Designing a minibinder for a Piscirickettsiaceae transcriptional regulator

A phenylalanine juts from one strand of our target, a transcriptional regulator from Piscirickettsiaceae, or possibly one domain of it. Around that ring lies a largely hydrophobic surface, and nearby runs a strand whose backbone is free to pair with a partner.

Here is the target: MTIPTCSEKMLQVIASTGLERRIKRILSETGVSGYTLFDVRGDGETGFHSSEIEGDGNVMFMIILPESKIEPVFEKLEVFEKQGHHLMVFASDVSVMTRSKFA

And here is the starting binder, 94 residues long: HRRGGARVVSVVDLRLRDGDEEYEVEAELLEDGEVAIFLRSDDEEVLFILPPSALAPLVALYGSPENAEEATERALSILAEGLFREYVRWRRRS

Predicted starting complex, target first:
Amino acid sequence: MTIPTCSEKMLQVIASTGLERRIKRILSETGVSGYTLFDVRGDGETGFHSSEIEGDGNVMFMIILPESKIEPVFEKLEVFEKQGHHLMVFASDVSVMTRSKFA
Amino acid sequence: HRRGGARVVSVVDLRLRDGDEEYEVEAELLEDGEVAIFLRSDDEEVLFILPPSALAPLVALYGSPENAEEATERALSILAEGLFREYVRWRRRS
């Protein structure tokens, strides 16, 4: 299946490792069944520099989904954040061009 | 806009597998901050263009002034692999 050009959204959710299961549950509840999960070192902007002497590591969820699915996810993550949990959530536009074979 | 080709600030090349399929995955950070990610297999080529906001969170997580180049390369690698996994999932769901 080839789509010559389309726009999608990429969602990145960054949180401490201790929140991983709860975020997985939120994603499942909003119909997001697939994502890529990364362990990231450190607890912020300076993973390599700040050392791992104390504090949790972080995880990042990376998901490509249509814009229409962004709002349900954001709403649940916002409620979760208002409960005092620290999250970083980014949505980016992604342009996709596919070619099944050249010429 | 661009003449003589885009200026590439950093490049990462990965070989990733989905089952028995192997892809060559190339991520390029361009001078204007956009990221181009190429997925190439025997059957297809896919190009993703992402804005700077897609890479910046990862650079912040991995980097400091002392290791900015390494942080950028690690960020590109993570972004490229994540995008590859999402593309494969996407394709399977069509």

That phenylalanine is the target's F38. The binder lays two helices over the surrounding surface and pairs its fourth strand with the target's S95 to R99. Every structure and every effect on binding here comes from computation, with nothing measured. Each trial starts from the best design so far and is compared with it, and the changes are always in the binder.

Trial 1. We begin with D43E+L50M+S64G+I78M. Binder D43 grazes the target's R99 to K101, L50 rests against target M10 and V94, S64 has no lasting contact, and I78 leans on target F38. The combination is predicted to improve binding, and we keep it. E43 forms a backbone hydrogen bond with target K101, M50 retains the leucine's partners, and G64 stays clear. M78 touches target V40 and M60 as well as F38. A long, flexible methionine plausibly fits this hydrophobic patch better than a branched isoleucine, but we cannot divide the credit among four changes.

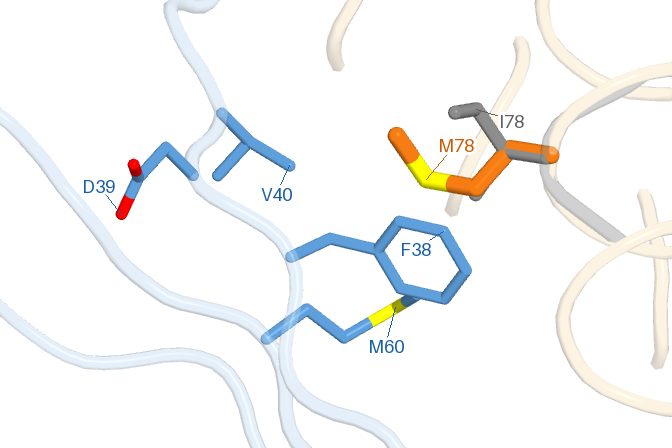
I78M beside target F38, V40 and M60, with the old side chain in gray, the new one in orange and the target's residues in blue. Each close-up shows one of several predicted models, with close polar atoms joined by dashes; the description keeps to bonds found in a majority of the models.

Trial 2. Now take E45P+P57A. Binder E45 makes a backbone hydrogen bond with target R99, and P57, in the first helix, sits against target F90. This design ranks worse. A57 still reaches F90, but P45 only brushes target T98 and R99, and the binder's S41 and E43 lose their bonds to target K101. Proline has no amide hydrogen and fits poorly in a paired strand, so it probably loosens this end of the interface.

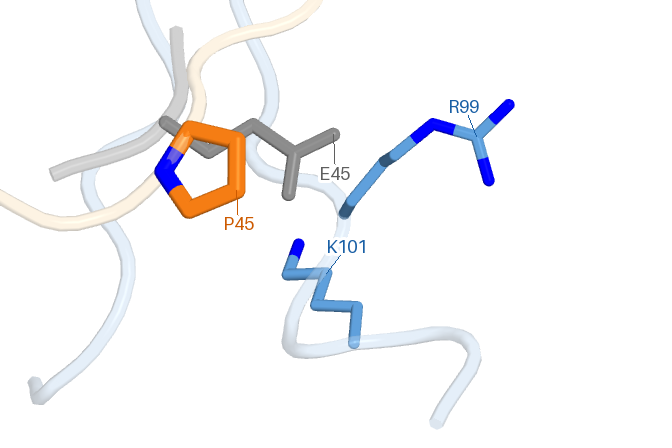
E45P with target R99 and K101.

Trial 3. F48Q changes a ring on the binder's pairing strand that covers target V94 and V96. Predicted binding is weaker. The glutamine only skims those valines, and binder S41 loses its bond to target K101, while a salt bridge appears between binder R74 and target D43. The likely lesson is that two valines need a hydrophobic cover, which a polar amide cannot supply.

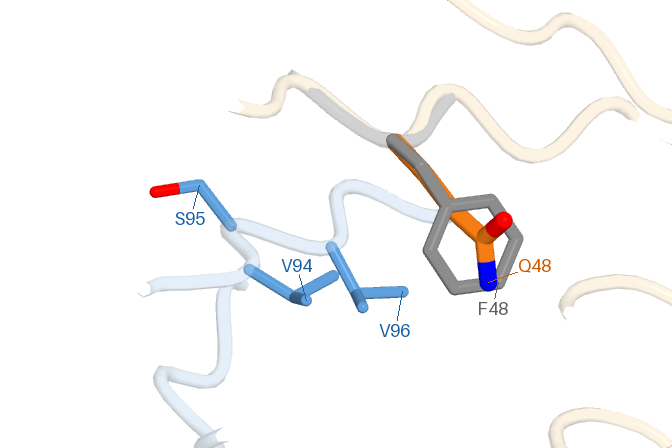
F48Q with target V94, S95 and V96.

Trial 4. We move to the second helix for R85Q+E86Q. Binder R85 lies against target T36. E86 touches target Y35 and I64 and hydrogen-bonds to T36 and the backbone of I64. The pair is predicted to be beneficial and is carried forward. Q85 hardly meets T36, while Q86 keeps Y35, I64 and a bond to T36, and the backbone of binder G82 now bonds to T36 too. A neutral amide may be easier to bury here than a carboxylate, and it can donate hydrogen bonds as well as accept them.

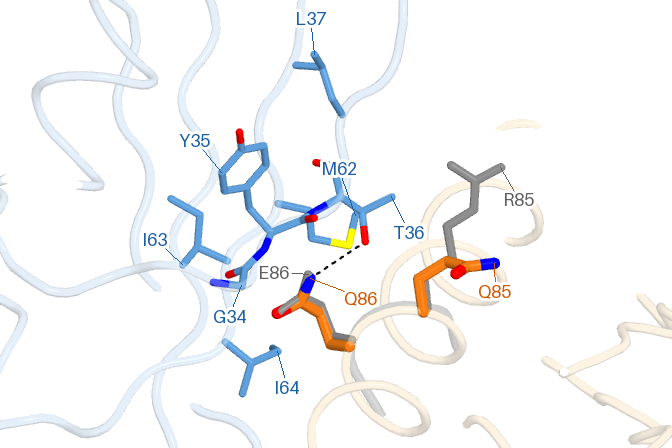
R85Q+E86Q with target Y35, T36, M62 and I64.

Trial 5. Next comes E43D+I49T+L61D+M78S. Binder E43 bonds to the backbone of target K101 and touches F102, and I49 pairs with target S95. L61 contacts target I14, V40 and the backbone of D43, and M78 meets target F38. The result is less likely to bind, by the model. The backbone bonds at binder positions 43 and 49 survive, and S78 still touches F38, but D61 retains only V40. Putting a charge and a small polar group against hydrophobic surface is a plausible cause, though no change is isolated.

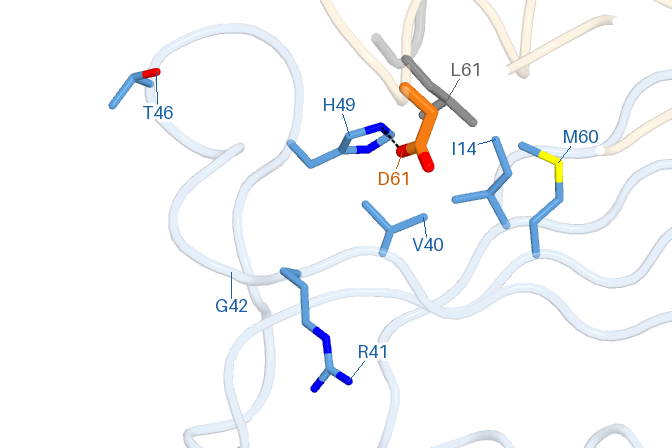
L61D with target I14, V40 and M60.

Trial 6. Consider E43Q+A54K+L61F+E81A. Binder E43 and L61 have the partners we just saw, the backbone of A54 bonds to target Q12, and E81 has no regular partner. This design ranks far worse. The model cannot place the binder with confidence, so we have no new contacts to read. Larger side chains at 54 and 61 might crowd the first helix off the target, but that is a guess.

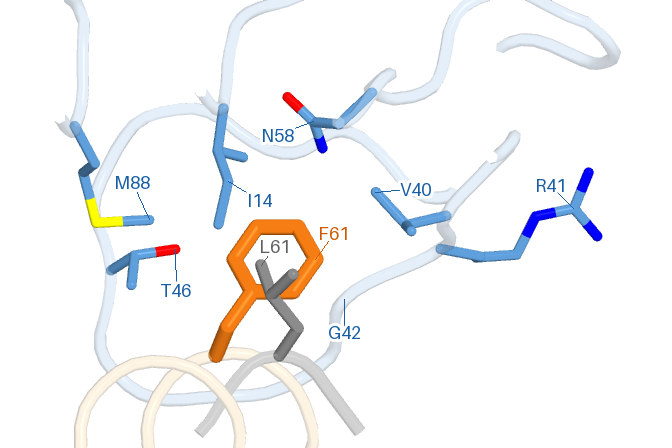
L61F with target I14, V40 and T46.

Trial 7. P65A replaces a binder loop proline that makes no lasting contact with the target. It is predicted to be neutral, and we do not keep it. The alanine also stays out of the interface, and the loop apparently manages without proline's rigidity.

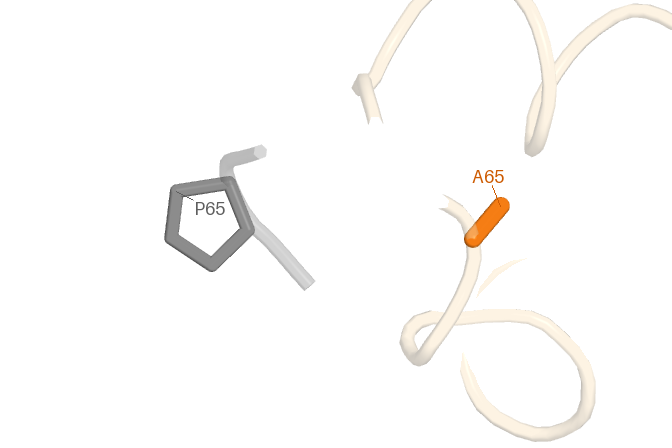
P65A, with the old binder laid onto the new pose and no target residue close enough to draw.

Trial 8. P65A+Q85R pairs that loop change with a return to arginine at 85, where the glutamine only brushes target T36. The design ranks about the same and is set aside. A65 has no partner, and R85 is as marginal as Q85. Since the arginine seems to matter little, the predicted gain in trial 4 more likely comes from E86Q.

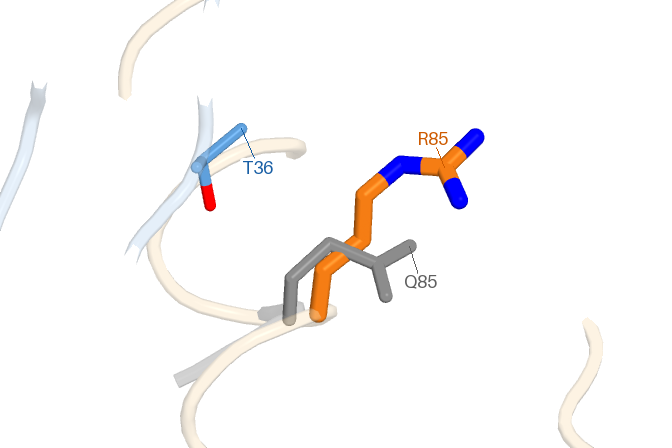
Q85R with target T36.

Trial 9. Y62Q changes a binder loop tyrosine that glances off target D39, V40 and R41. Predicted binding is stronger, and this becomes the best design so far. Q62 has no persistent contact of its own, but binder L58 now reaches target M62. Perhaps removing a bulky, poorly engaged ring lets the first helix settle closer.

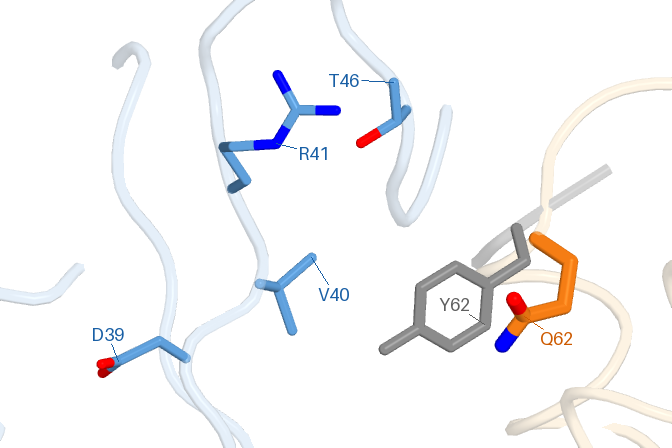
Y62Q with target D39, V40 and R41.

Trial 10. Now we try I49T+S53A+P57A+M78L. Binder I49 pairs with target S95 and touches M97, S53 skims target Q12 and S92, P57 rests on target Q12 and F90, and M78 meets target F38. Together they are predicted to impair binding severely. A53 remains marginal, and L78 touches both F38 and the target's own F48. However, T49 gives up M97, A57 gives up Q12, and binder L58 loses target M62. Several small losses of packing may be adding up.

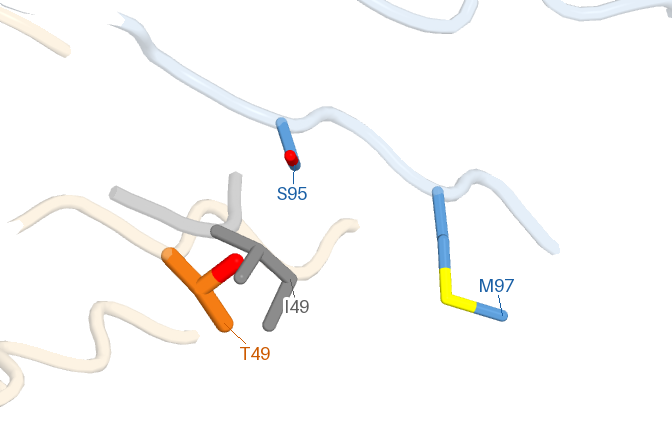
I49T with target S95 and M97.

Trial 11. In G4R+E43D+M78L+Q86E, binder G4 lies outside the interface, E43 meets target K101 and F102, and M78 meets target F38. Q86 touches target Y35 and I64 and bonds to the backbone of M62. The design is far less likely to bind, by the model. R4 finds no partner, and D43 and L78 keep the old ones. E86 trades the bond to M62 for bonds to T36 and I64, and binder L58 loses target M62. The cost of burying a charge would fit trial 4, but M78L appears in trial 10 as well and is also a suspect.

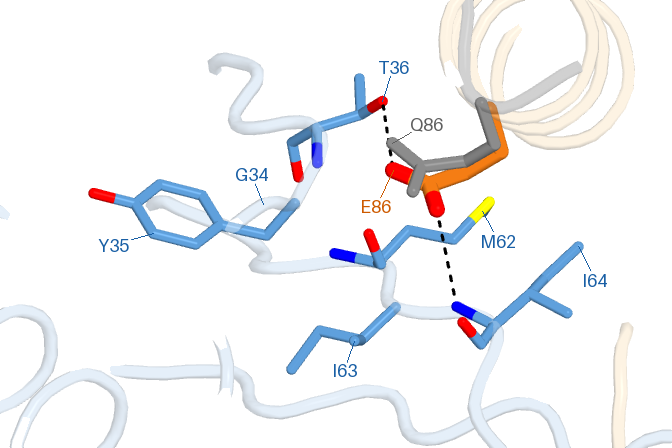
Q86E with target Y35, T36, M62 and I64.

Trial 12. T72V changes a residue in the binder's second helix with no regular target partner. Predicted binding is essentially unchanged, so the threonine stays. Valine makes no contact either, and its similar shape probably disturbs little.

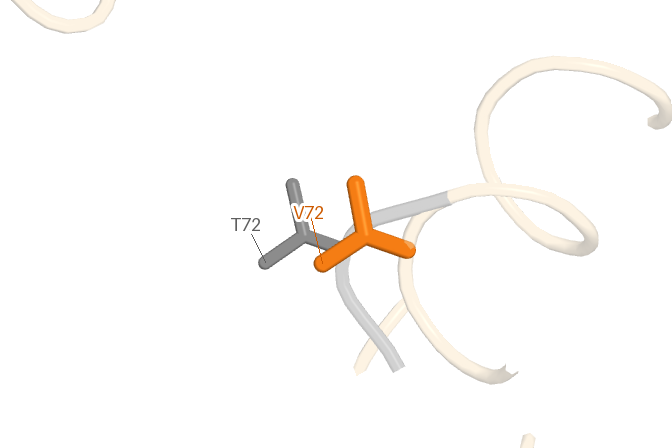
T72V, with no target residue close enough to draw.

Trial 13. With A60I+G82T, we enlarge two small binder residues. A60 has no lasting contact, and the backbone of G82 bonds to target T36. The pair is predicted to be strongly deleterious. I60 just grazes target T46, while T82 presses against target T36 and M62 and loses the backbone bond. Glycine probably allows a close approach that a branched side chain blocks, although I60 may contribute.

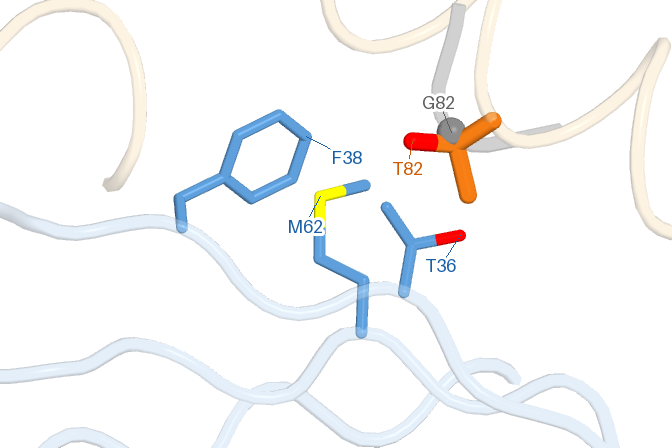
G82T with target T36, F38 and M62.

Trial 14. I37V+P65A trims an isoleucine in the binder's third strand and revisits the loop proline, neither of which holds the target. This design ranks better, and we keep both changes. The new residues also stay off the target, so contacts do not explain the gain. P65A is neutral in trial 7, which points toward I37V or the combination, perhaps acting through the binder's own fold.

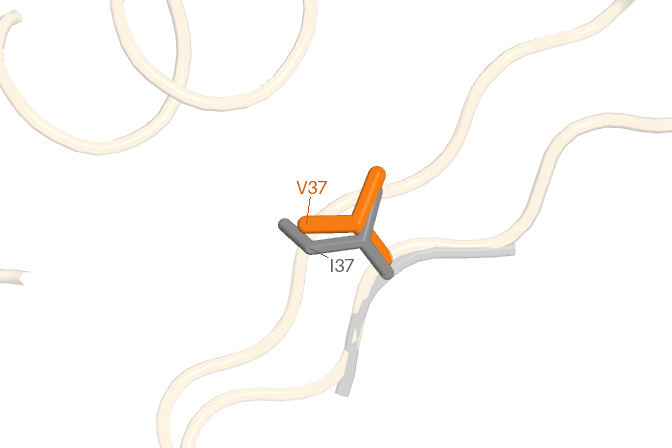
I37V, with no target residue close enough to draw.

Trial 15. L47F+P51Y takes us back to the pairing strand and the loop after it. Binder L47 bonds to the backbone of target M97 and lies against that residue, and P51 rests on target D93. Predicted binding is much weaker. F47 keeps both interactions, and Y51 gains a backbone bond with D93. Yet binder L58 loses target M62, and Q86 loses target I63. Two added rings, or the missing proline, may shift the helices out of place.

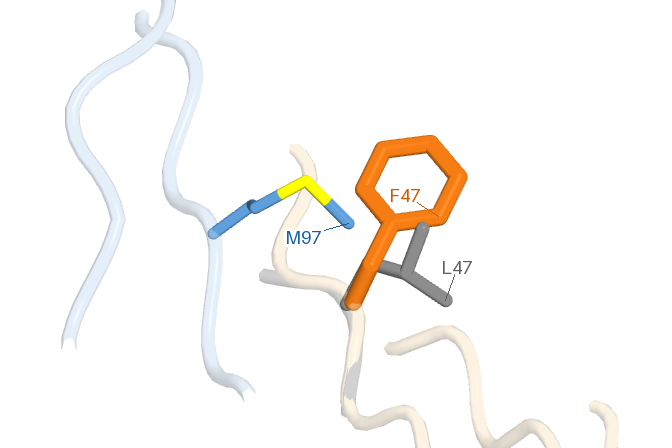
L47F with target M97.

Trial 16. A54L changes the binder alanine whose backbone bonds to target Q12. It ranks far worse. The leucine keeps that bond and adds contacts with target M10 and S92, so lost contacts are no explanation. More likely the space is too tight for a large side chain, which would also fit the lysine in trial 6.

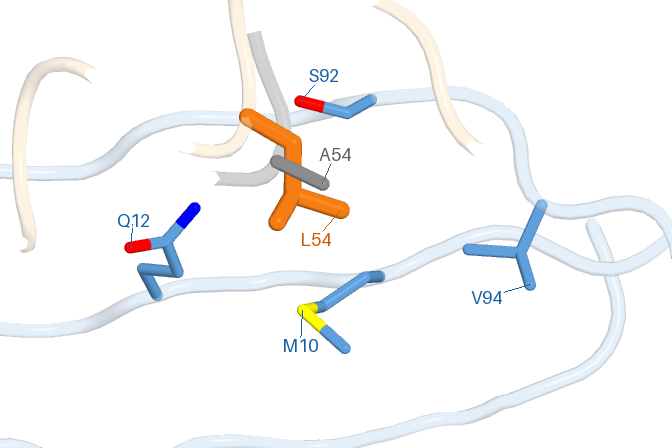
A54L with target M10, Q12 and S92.

The best design overall comes from trial 14 and carries I37V+D43E+L50M+Y62Q+S64G+P65A+I78M+R85Q+E86Q. It ranks far better than the start, and its predicted interface is confident.

Its sequence is: HRRGGARVVSVVDLRLRDGDEEYEVEAELLEDGEVAVFLRSDEEEVLFIMPPSALAPLVALQGGAENAEEATERALSMLAEGLFQQYVRWRRRS

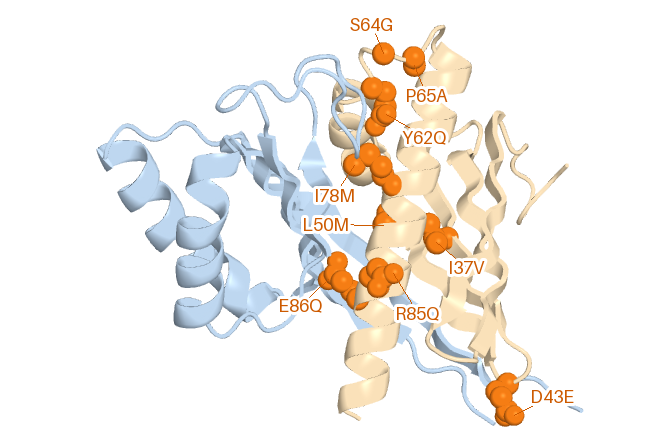
The whole final complex, with the target in pale blue, the binder in pale orange and the side chains that differ from the start as orange spheres.

So what does this target want? The predictions favor an unbroken strand pairing, with binder positions 43, 45, 47 and 49 bonded to target K101, R99, M97 and S95. They favor a hydrophobic cover, such as binder F48, over target V94 and V96. In the helices, the best design uses nonpolar L58, L61, M78, L79 and L83 against the target's surface of M10, I14, F38, V40, M60, M62 and I64. A neutral amide at binder position 86 appears to suit the pocket by target Y35, T36 and I64, and glutamine is preferred to tyrosine at binder position 62.

The predictions also favor keeping binder position 54 small and, less certainly, keeping glycine at 82. They argue against a polar residue at 48 and, from combined changes only, against proline within the pairing strand or charge at 61 and 86. Above all, they warn against adding bulk just to gain contacts.